Edits to a minibinder against adenosylcobinamide kinase

The starting design was a helical minibinder of 74 residues, set against adenosylcobinamide kinase from Bacillaceae. None of these binders was made or assayed, and all structures and outcomes are computed predictions.

Target sequence: MGRHVLTFISGGARSGKSDWAEQFVLTQKEHPVYLATARVTDAEMESRITKHREDRNSRFQLTEEPVNLLDVLPEQGAVLLDCLTIWTANLLYQEHYSEQQVADALEAFLDEARRRELLLTIVSNDVNEAVLPDSVEVHRYVKVLEAGHRLLAKRADNVYQLQAGIPVCWKGKSL

Starting design: MEKAYKKFAKRILEADPNEYVAVYKEQSKKVAKLSDDDLQEFIELAKKYPPSDAMALVMVYSILKNELERRASQ

Predicted complex (target, then binder):
């Protein structure tokens, strides 16, 4: 009997959240899918991404998709989305989604992962660590991202926050 | 102009979170000095070479859009 489990992992920029999330997912399944949402648009960036990809290739199935996550979601197994922060920005500012369209896209992604009974782990950044520019667009991004965080906290079975490399369990299975 | 855009985007990409306000203001002033044609070219280059970091992407977009809107309201 397959089971869907949604895990939400957040933390600040220097929290170790990505490394911890990678190890967390590797305890659940062999060769989980790693969904990277960063765009590769620069030869210098390509060189860095290629080396990182090689470091991961024996343990993860790396998939790079900045926007259309449903197109690359596997039929079974475990998935690590790295990260919601970049995906939200891609939708808002590269694809010109409305705030409602971003919310709908996240809901659709979560619903499909549930329907496929995937073990889904989503990484995101806490955006409250710094004073942000007084800009309508920056405030809009933060508003939309925080709405996504609230939805994930509500729907997730497990919620962890990384603080200086140490996970704090806010919801679900204690580690 | 491509080199100038990449320098602008790199400055924002390399900002620490405690520098965001200062870097945003600094780069906004530089963008405000661009000609209309150069601003349009920066906008096209931002589509072609977006920063890979989410906050950098948002700040680049915000600076360019804010300046375009400022000019349109004159």
């Amino acid at each position: 009997m397959g089971r869907h489990v949604l895990t939400f992992i957040s933390g600040g920029a220097r929290s170790g959240k990505s490394d911890w999330a990678e190890q967390f997912v590797l305890t659940q399944k062999e060769h989980p899918v790693y969904l990277a949402t960063a765009r590769v648009t620069d030869a210098e960036m390509e060189s860095r991404i290629t080396k990182h990809r090689e470091d991961r290739n024996s343990r993860f199935q790396l998939t790079e998709e900045p926007v259309n996550l449903l197109d690359v979601l596997p039929e079974q197994g475990a998935v690590l989305l790295d990260c919601l922060t970049i995906w939200t920005a891609n939708l808002l500012y590269q694809e010109h989604y409305s705030e409602q369209q971003v919310a709908d896209a996240l809901e659709a992604f979560l619903d499909e992962a549930r329907r496929r009974e995937l073990l889904l782990t989503i990484v995101s950044n806490d955006v409250n660590e710094a004073v942000l520019p007084d800009s309508v667009e920056v405030h809009r991004y933060v508003k939309v991202l925080e709405a996504g965080h609230r939805l994930l906290a509500k729907r997730a079975d497990n919620v962890y926050q990384l603080q200086a490399g140490i996970p704090v369990c806010w919801k679900g299975k204690s580690l | 102009m491509e080199k100038a855009y990449k320098k602008f985007a790199k400055r924002i990409l390399e900002a620490d979170p405690n520098e965001y306000v200062a870097v945003y203001k600094e780069q906004s002033k530089k963008v405000a000095k661009l000609s209309d044609d150069d601003l349009q070219e920066f906008i096209e280059l931002a589509k072609k070479y977006p920063p890979s970091d989410a906050m950098a992407l948002v700040m680049v977009y915000s600076i360019l859009k804010n300046e375009l809107e400022r000019r349109a309201s004159q």

The binder's fourth helix supplied most of the interface. Its Ala54, Met55, Leu57, Val58 and Tyr61 covered a largely hydrophobic patch formed by target Thr85, Ile86, Ala89, Tyr93, Val138 and Tyr141. Further along, binder Ser62 hydrogen-bonded to target Ser135, and binder Lys65 formed a salt bridge with target Glu137. From the second helix, binder Tyr20, Val21 and Tyr24 lay along the target loop from Val131 to Ser135, while binder loop residues Tyr49 and Pro50 rested against target Thr41. Each round began from the best design so far, called the template.

Round 1. Tyr20Gln, Pro50Gln and Ala54Ser together ranked worse and were discarded. In the template, these positions had met target Leu132 and Pro133, Thr41, and Thr85 and Ile86, respectively. The variant could not be placed reliably. Making these sites more polar may have weakened their packing, but no single edit could be blamed.

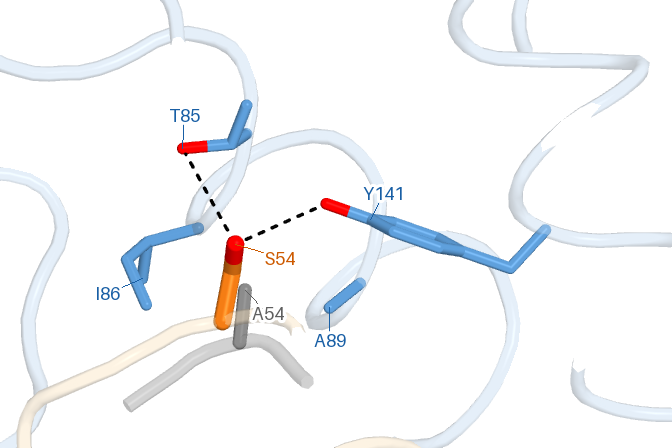
Ala54Ser beside target Thr85, Ile86, Ala89 and Tyr141, with the old side chain gray, the new one orange and target residues blue. In every panel, a dashed line is a polar contact in that particular model; some don't hold up in repeat predictions, and the text doesn't count them.

Round 2. Met55Glu, in the fourth helix, was predicted to be harmful and was dropped. Methionine had leaned on target Tyr141, whereas glutamate only grazed target Ala13, Asn125 and Val127. Binder Tyr20, Val21 and Ala54 also lost contacts. A carboxylate is costly to pull out of water, and this site probably offered little in return.

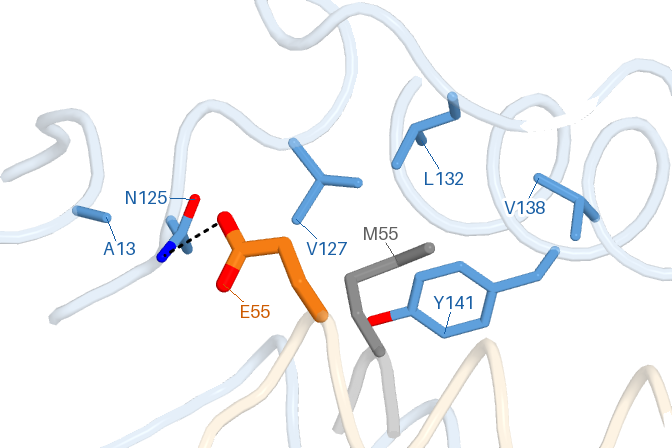
Met55Glu among target Ala13, Asn125, Val127 and Tyr141.

Round 3. Val58Ala left the ranking about level, and the template stood. Alanine at this fourth-helix position still reached target Val138 and Tyr141, but not Tyr93. The binder shifted, its Tyr20 gaining a hydrogen bond to target Asn128 while its Ala54 left target Thr85 and Ile86. Gains and losses may have cancelled.

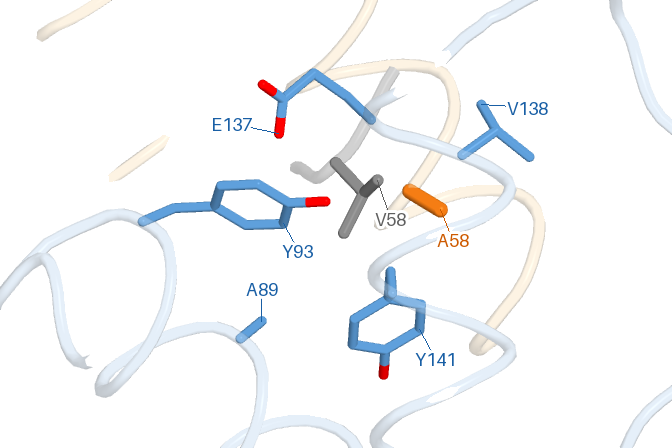
Val58Ala with target Tyr93, Val138 and Tyr141.

Round 4. Ala46Lys, in the third helix, ranked better and became the template. Alanine had scarcely reached target Gln94. The longer lysine hydrogen-bonded to that residue and to the backbone of target Tyr93, which plausibly explained the gain, even though binder Glu14 now sat near the like charge of target Glu44.

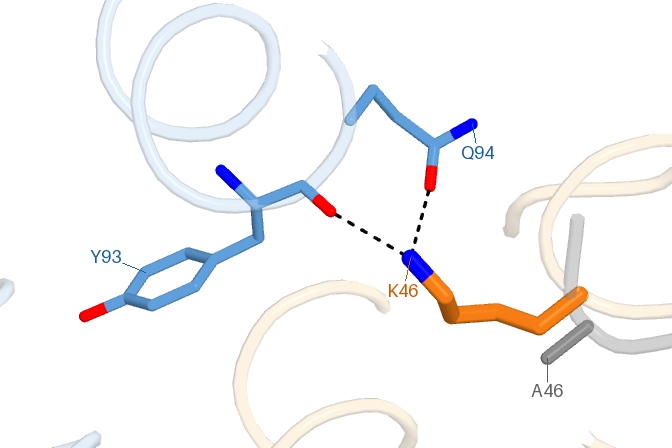
Ala46Lys beside target Tyr93 and Gln94.

Round 5. The combination of Asp16Trp, Tyr24Gly and Tyr61Phe ranked far worse and was set aside. Binder Asp16, in a loop, had formed a salt bridge with target Arg14. Binder Tyr24 had covered target Pro133 and Ser135, and binder Tyr61 had met target Tyr93 and Glu137. No dependable binding arrangement emerged. Losing the charge, the ring or the hydroxyl could each have contributed, as could placing a flexible glycine in a helix.

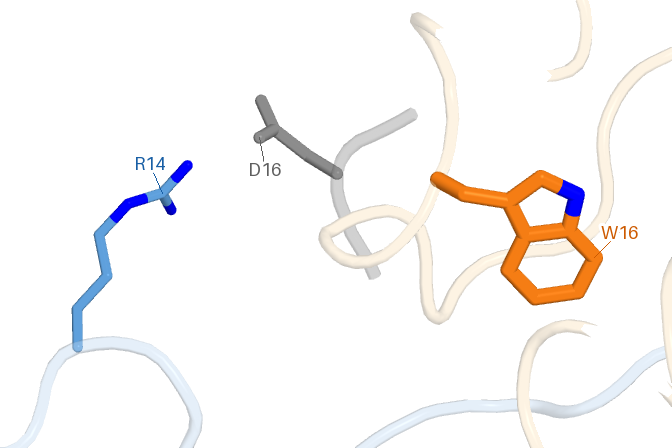
Asp16Trp near target Arg14, with the variant laid onto the earlier design's pose.

Round 6. Ser52Gly was predicted to be harmless, but was not adopted. This loop serine had only brushed target Ala38, Arg39, Met45 and Ile86, and glycine stayed near all but Met45. The hydroxyl apparently did little in this template.

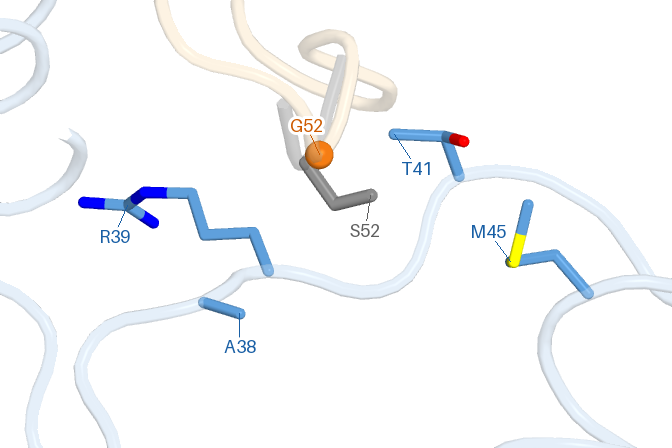
Ser52Gly with target Ala38, Arg39, Thr41 and Met45.

Round 7. With Tyr24Arg, in the second helix, the design ranked far worse, so tyrosine stayed. Arginine kept the contact with target Pro133 but lost Ser135, and binder Val21 came away from target Val131. New contacts along the fourth helix did not compensate. Aromatic rings fit well against proline, and a flexible, charged chain was probably a poor substitute.

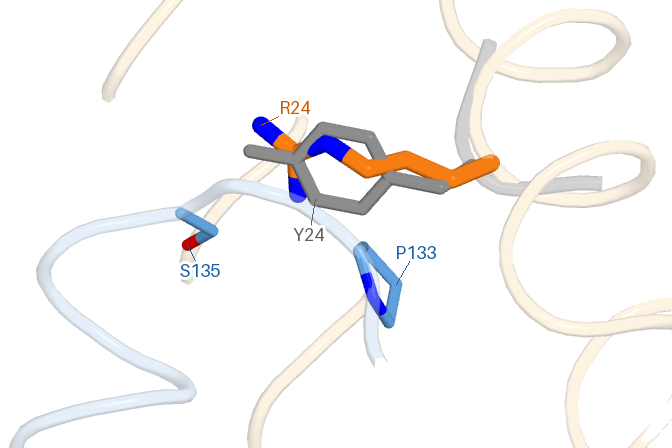
Tyr24Arg beside target Pro133 and Ser135.

Round 8. Leu57Gln, in the fourth helix, was predicted to be helpful and was carried forward. Glutamine preserved leucine's packing against target Ala89 and Gln94 and added hydrogen bonds to target Asn90 and Gln94. An amide seemed to suit this polar rim of the hydrophobic patch. The gain came even though binder Lys46 gave up its own hydrogen bonds.

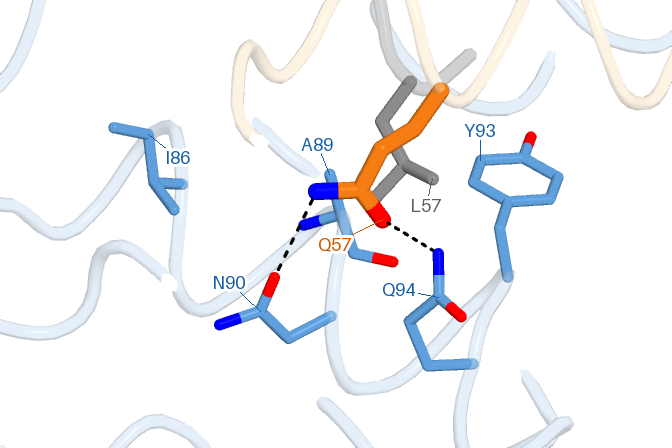
Leu57Gln with target Ala89, Asn90 and Gln94.

Round 9. Met55Asn ranked worse and was not kept. Asparagine exchanged methionine's packing against target Tyr141 for a hydrogen bond and touched target Leu132, while binder Tyr20 and Val21 lost contacts with the target's Val131 to Pro133 stretch. Taken with the glutamate result, this suggested that position 55 needed a nonpolar surface more than a polar bond.

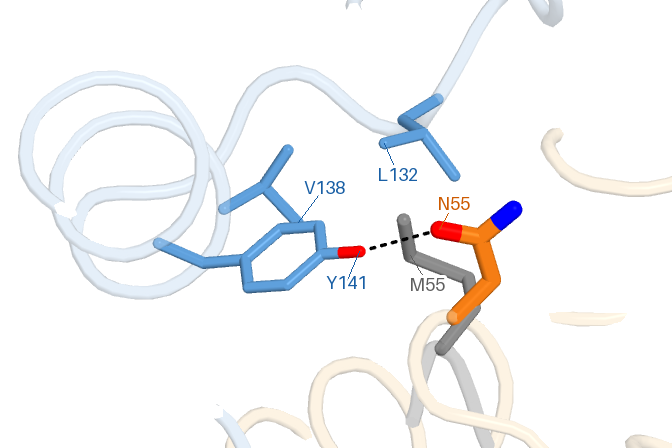
Met55Asn among target Leu132, Val138 and Tyr141.

Round 10. Met55Ile made little difference to the ranking, and methionine remained. Isoleucine retained target Tyr141 and also reached target Val127, with some contacts traded along the nearby target loop. That a branched hydrocarbon was tolerated where glutamate and asparagine were not pointed to hydrophobicity mattering more than exact shape.

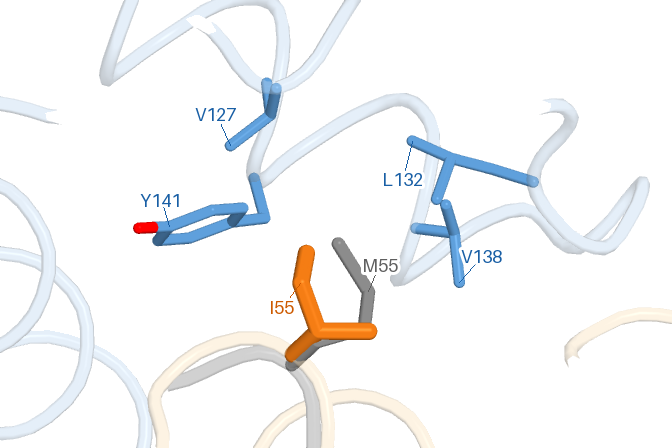
Met55Ile among target Val127, Leu132, Val138 and Tyr141.

Round 11. Ser62Asp, in the fourth helix, was predicted to be harmful and was discarded. Like serine, aspartate hydrogen-bonded to target Ser135 and lay against Glu137, although binder Tyr24 lost touch with target Ser135. With the contacts so similar, the likely cost was a negative charge placed beside the target's glutamate.

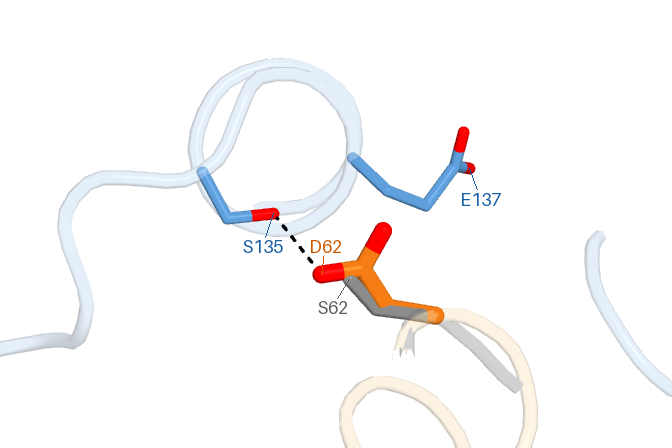
Ser62Asp beside target Ser135 and Glu137.

Round 12. Pro17Met, Val21Phe and Tyr24Phe, all in the second helix, ranked far worse as a set and were dropped. Methionine settled against target Ala130, which proline had only skimmed. Position 21 moved from target Val131 and Leu132 to Pro133, and position 24 kept its partners. Binder Tyr20 lost target Leu132, and binder Gln57 lost target Ala89. Added bulk may have spoiled the fit, though the edits were not separated.

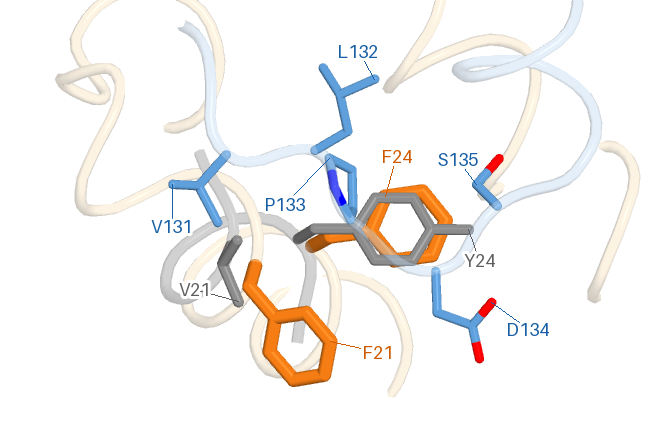
Val21Phe and Tyr24Phe along the target stretch from Val131 to Ser135.

Round 13. Ser52Gly, tried on the newer template, ranked worse and was not retained. Here the serine had a hydrogen bond to target Glu44, which glycine could not supply, and binder Tyr20 also lost target Leu132. That bond had been absent in round 6, which may explain why the same edit fared differently.

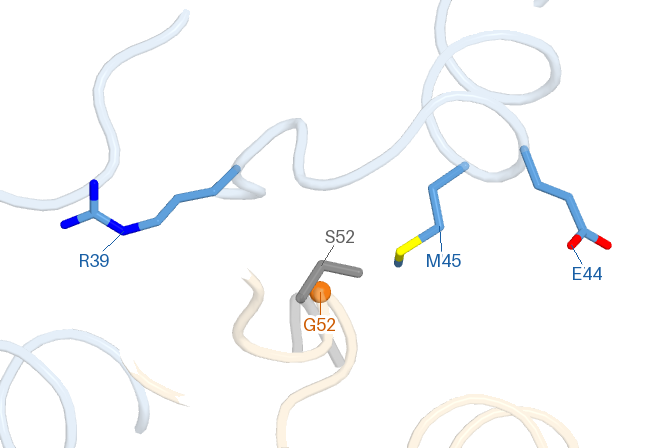
Ser52Gly with target Arg39, Glu44 and Met45.

Round 14. Lys33Ala, Ser52Asn and Ala54Gly together ranked better, and all three entered the template. Position 33, in the second helix, had no lasting target contact before or after. Asparagine gave up the bond to target Glu44, and glycine loosened the packing against target Thr85 and Ile86. Elsewhere, the backbone of binder Lys48 gained a hydrogen bond to target Thr41, binder Ser62 bonded to target Glu137, and binder Met55 reached target Val138, while contacts with target Leu132 and Gln94 were lost. The binder may have reseated favorably, but no one edit could be credited.

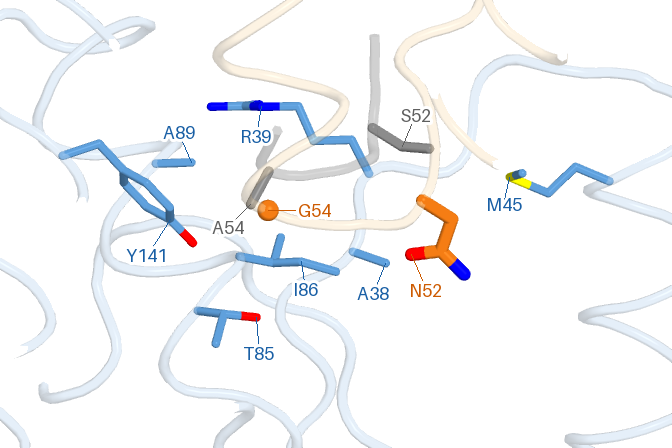
Ala54Gly and Ser52Asn with target Ala38, Thr85, Ile86 and Tyr141.

Round 15. Combining Val21Met, Asn52Ser and Ser62Tyr was predicted to be very harmful, and the template held. Binder Val21 had rested on target Val131, binder Asn52 had made only glancing contacts, and binder Ser62 had bonded to target Ser135 and Glu137. The variant's placement was too uncertain to interpret. Crowding by tyrosine at the small serine's site was one possible cause.

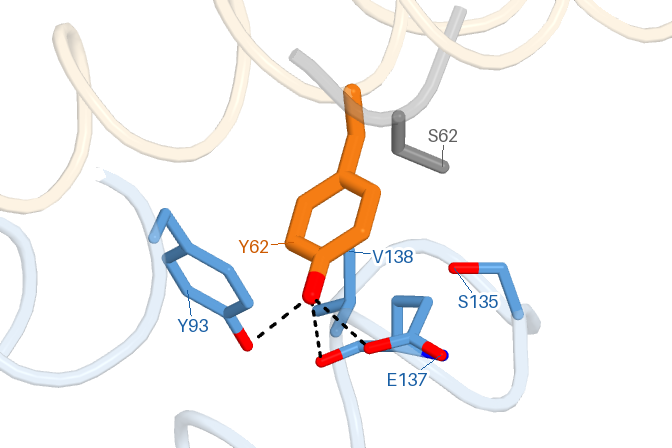
Ser62Tyr with target Tyr93, Ser135, Glu137 and Val138.

Round 16. Asn52Asp ranked about the same and was not taken up. Where asparagine had hovered near target Ala38 and Ile86, aspartate lay against target Met45, and binder Asp16 gained a salt bridge with target Arg14. These added contacts brought no clear predicted benefit.

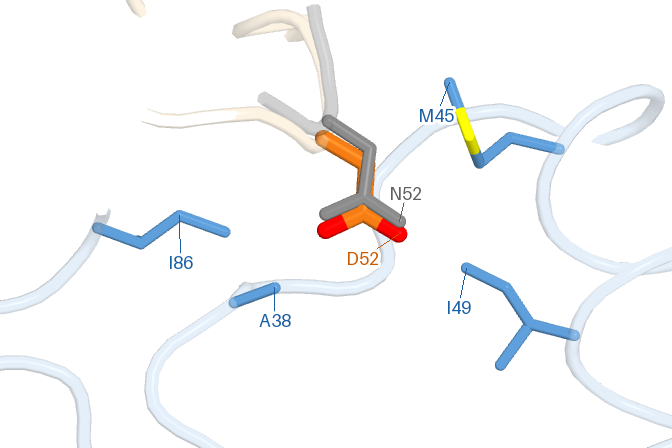
Asn52Asp among target Ala38, Met45, Ile49 and Ile86.

Round 17. Lys46Leu was predicted to be harmless, and lysine stayed. Neither side chain held a steady contact with the target, although binder Gln57 regained its hydrogen bond to target Gln94. Lysine's bonds had lapsed in round 8, which probably left a once helpful residue replaceable.

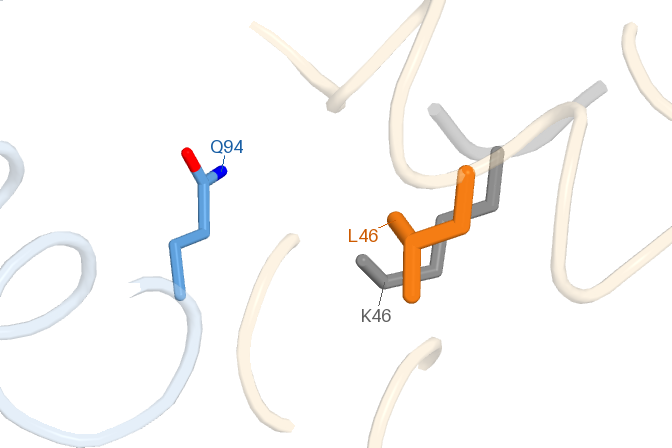
Lys46Leu near target Gln94.

Round 18. Gln57Met ranked neither clearly better nor worse, leaving the template unchanged. By this stage glutamine only skimmed target Ile86, Ala89, Asn90 and Gln94, whereas methionine fitted against Ile86 and Ala89. Nonpolar packing apparently served about as well as an amide that had lost its hydrogen bonds.

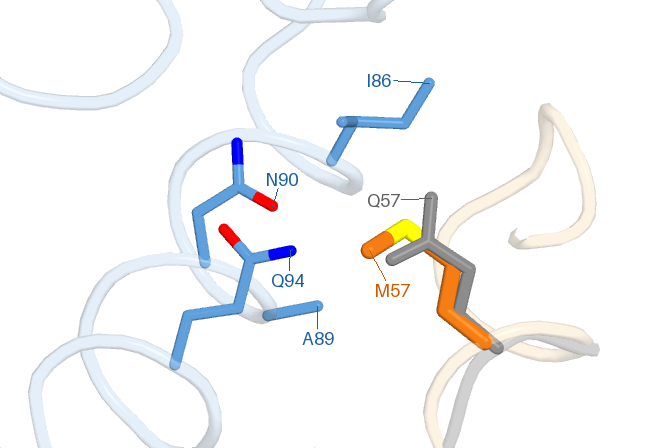
Gln57Met with target Ile86, Ala89, Asn90 and Gln94.

The best design overall came from round 14 and carried Lys33Ala, Ala46Lys, Ser52Asn, Ala54Gly and Leu57Gln. It ranked far better than the start, and its interface was predicted with confidence.

Final design: MEKAYKKFAKRILEADPNEYVAVYKEQSKKVAALSDDDLQEFIELKKKYPPNDGMAQVMVYSILKNELERRASQ

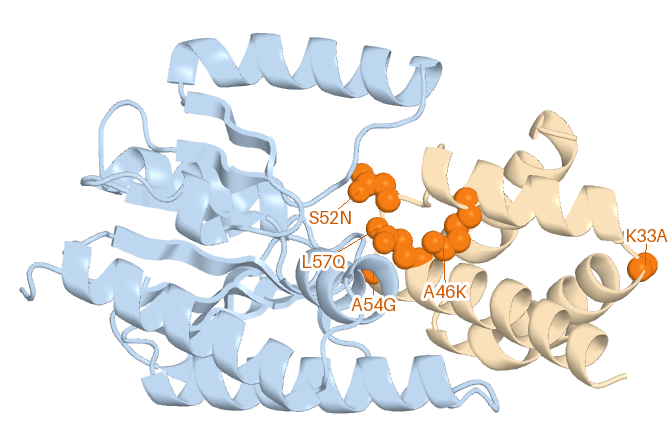
The final complex, with the target pale blue, the binder pale orange and side chains that differ from the start as orange spheres.

For this target, the predictions favored a hydrophobic helix face, with binder Met55, Val58 and Tyr61 covering target Tyr93, Val138 and Tyr141. Position 55 did best with methionine or isoleucine, and position 58 tolerated alanine with a shift in pose. Beside that face, the favored design used a small, neutral Ser62 to bond to target Ser135 and Glu137, with binder Lys65 and Asn66 also engaging that glutamate. Binder Tyr20, Val21 and an aromatic Tyr24 held the target loop around Pro133, while the binder's Lys48 backbone and Tyr49 met target Thr41.

At the rim, hydrogen-bonding side chains at binder positions 46 and 57 were predicted to help when introduced, but later accepted nonpolar replacements. The predictions disfavored glutamate or asparagine at 55, a negative charge at 62, arginine at 24, and glycine at 52 where serine had a bonding partner. Bulkier residues at 21 and 62 also warranted caution, although they were tried only alongside other edits.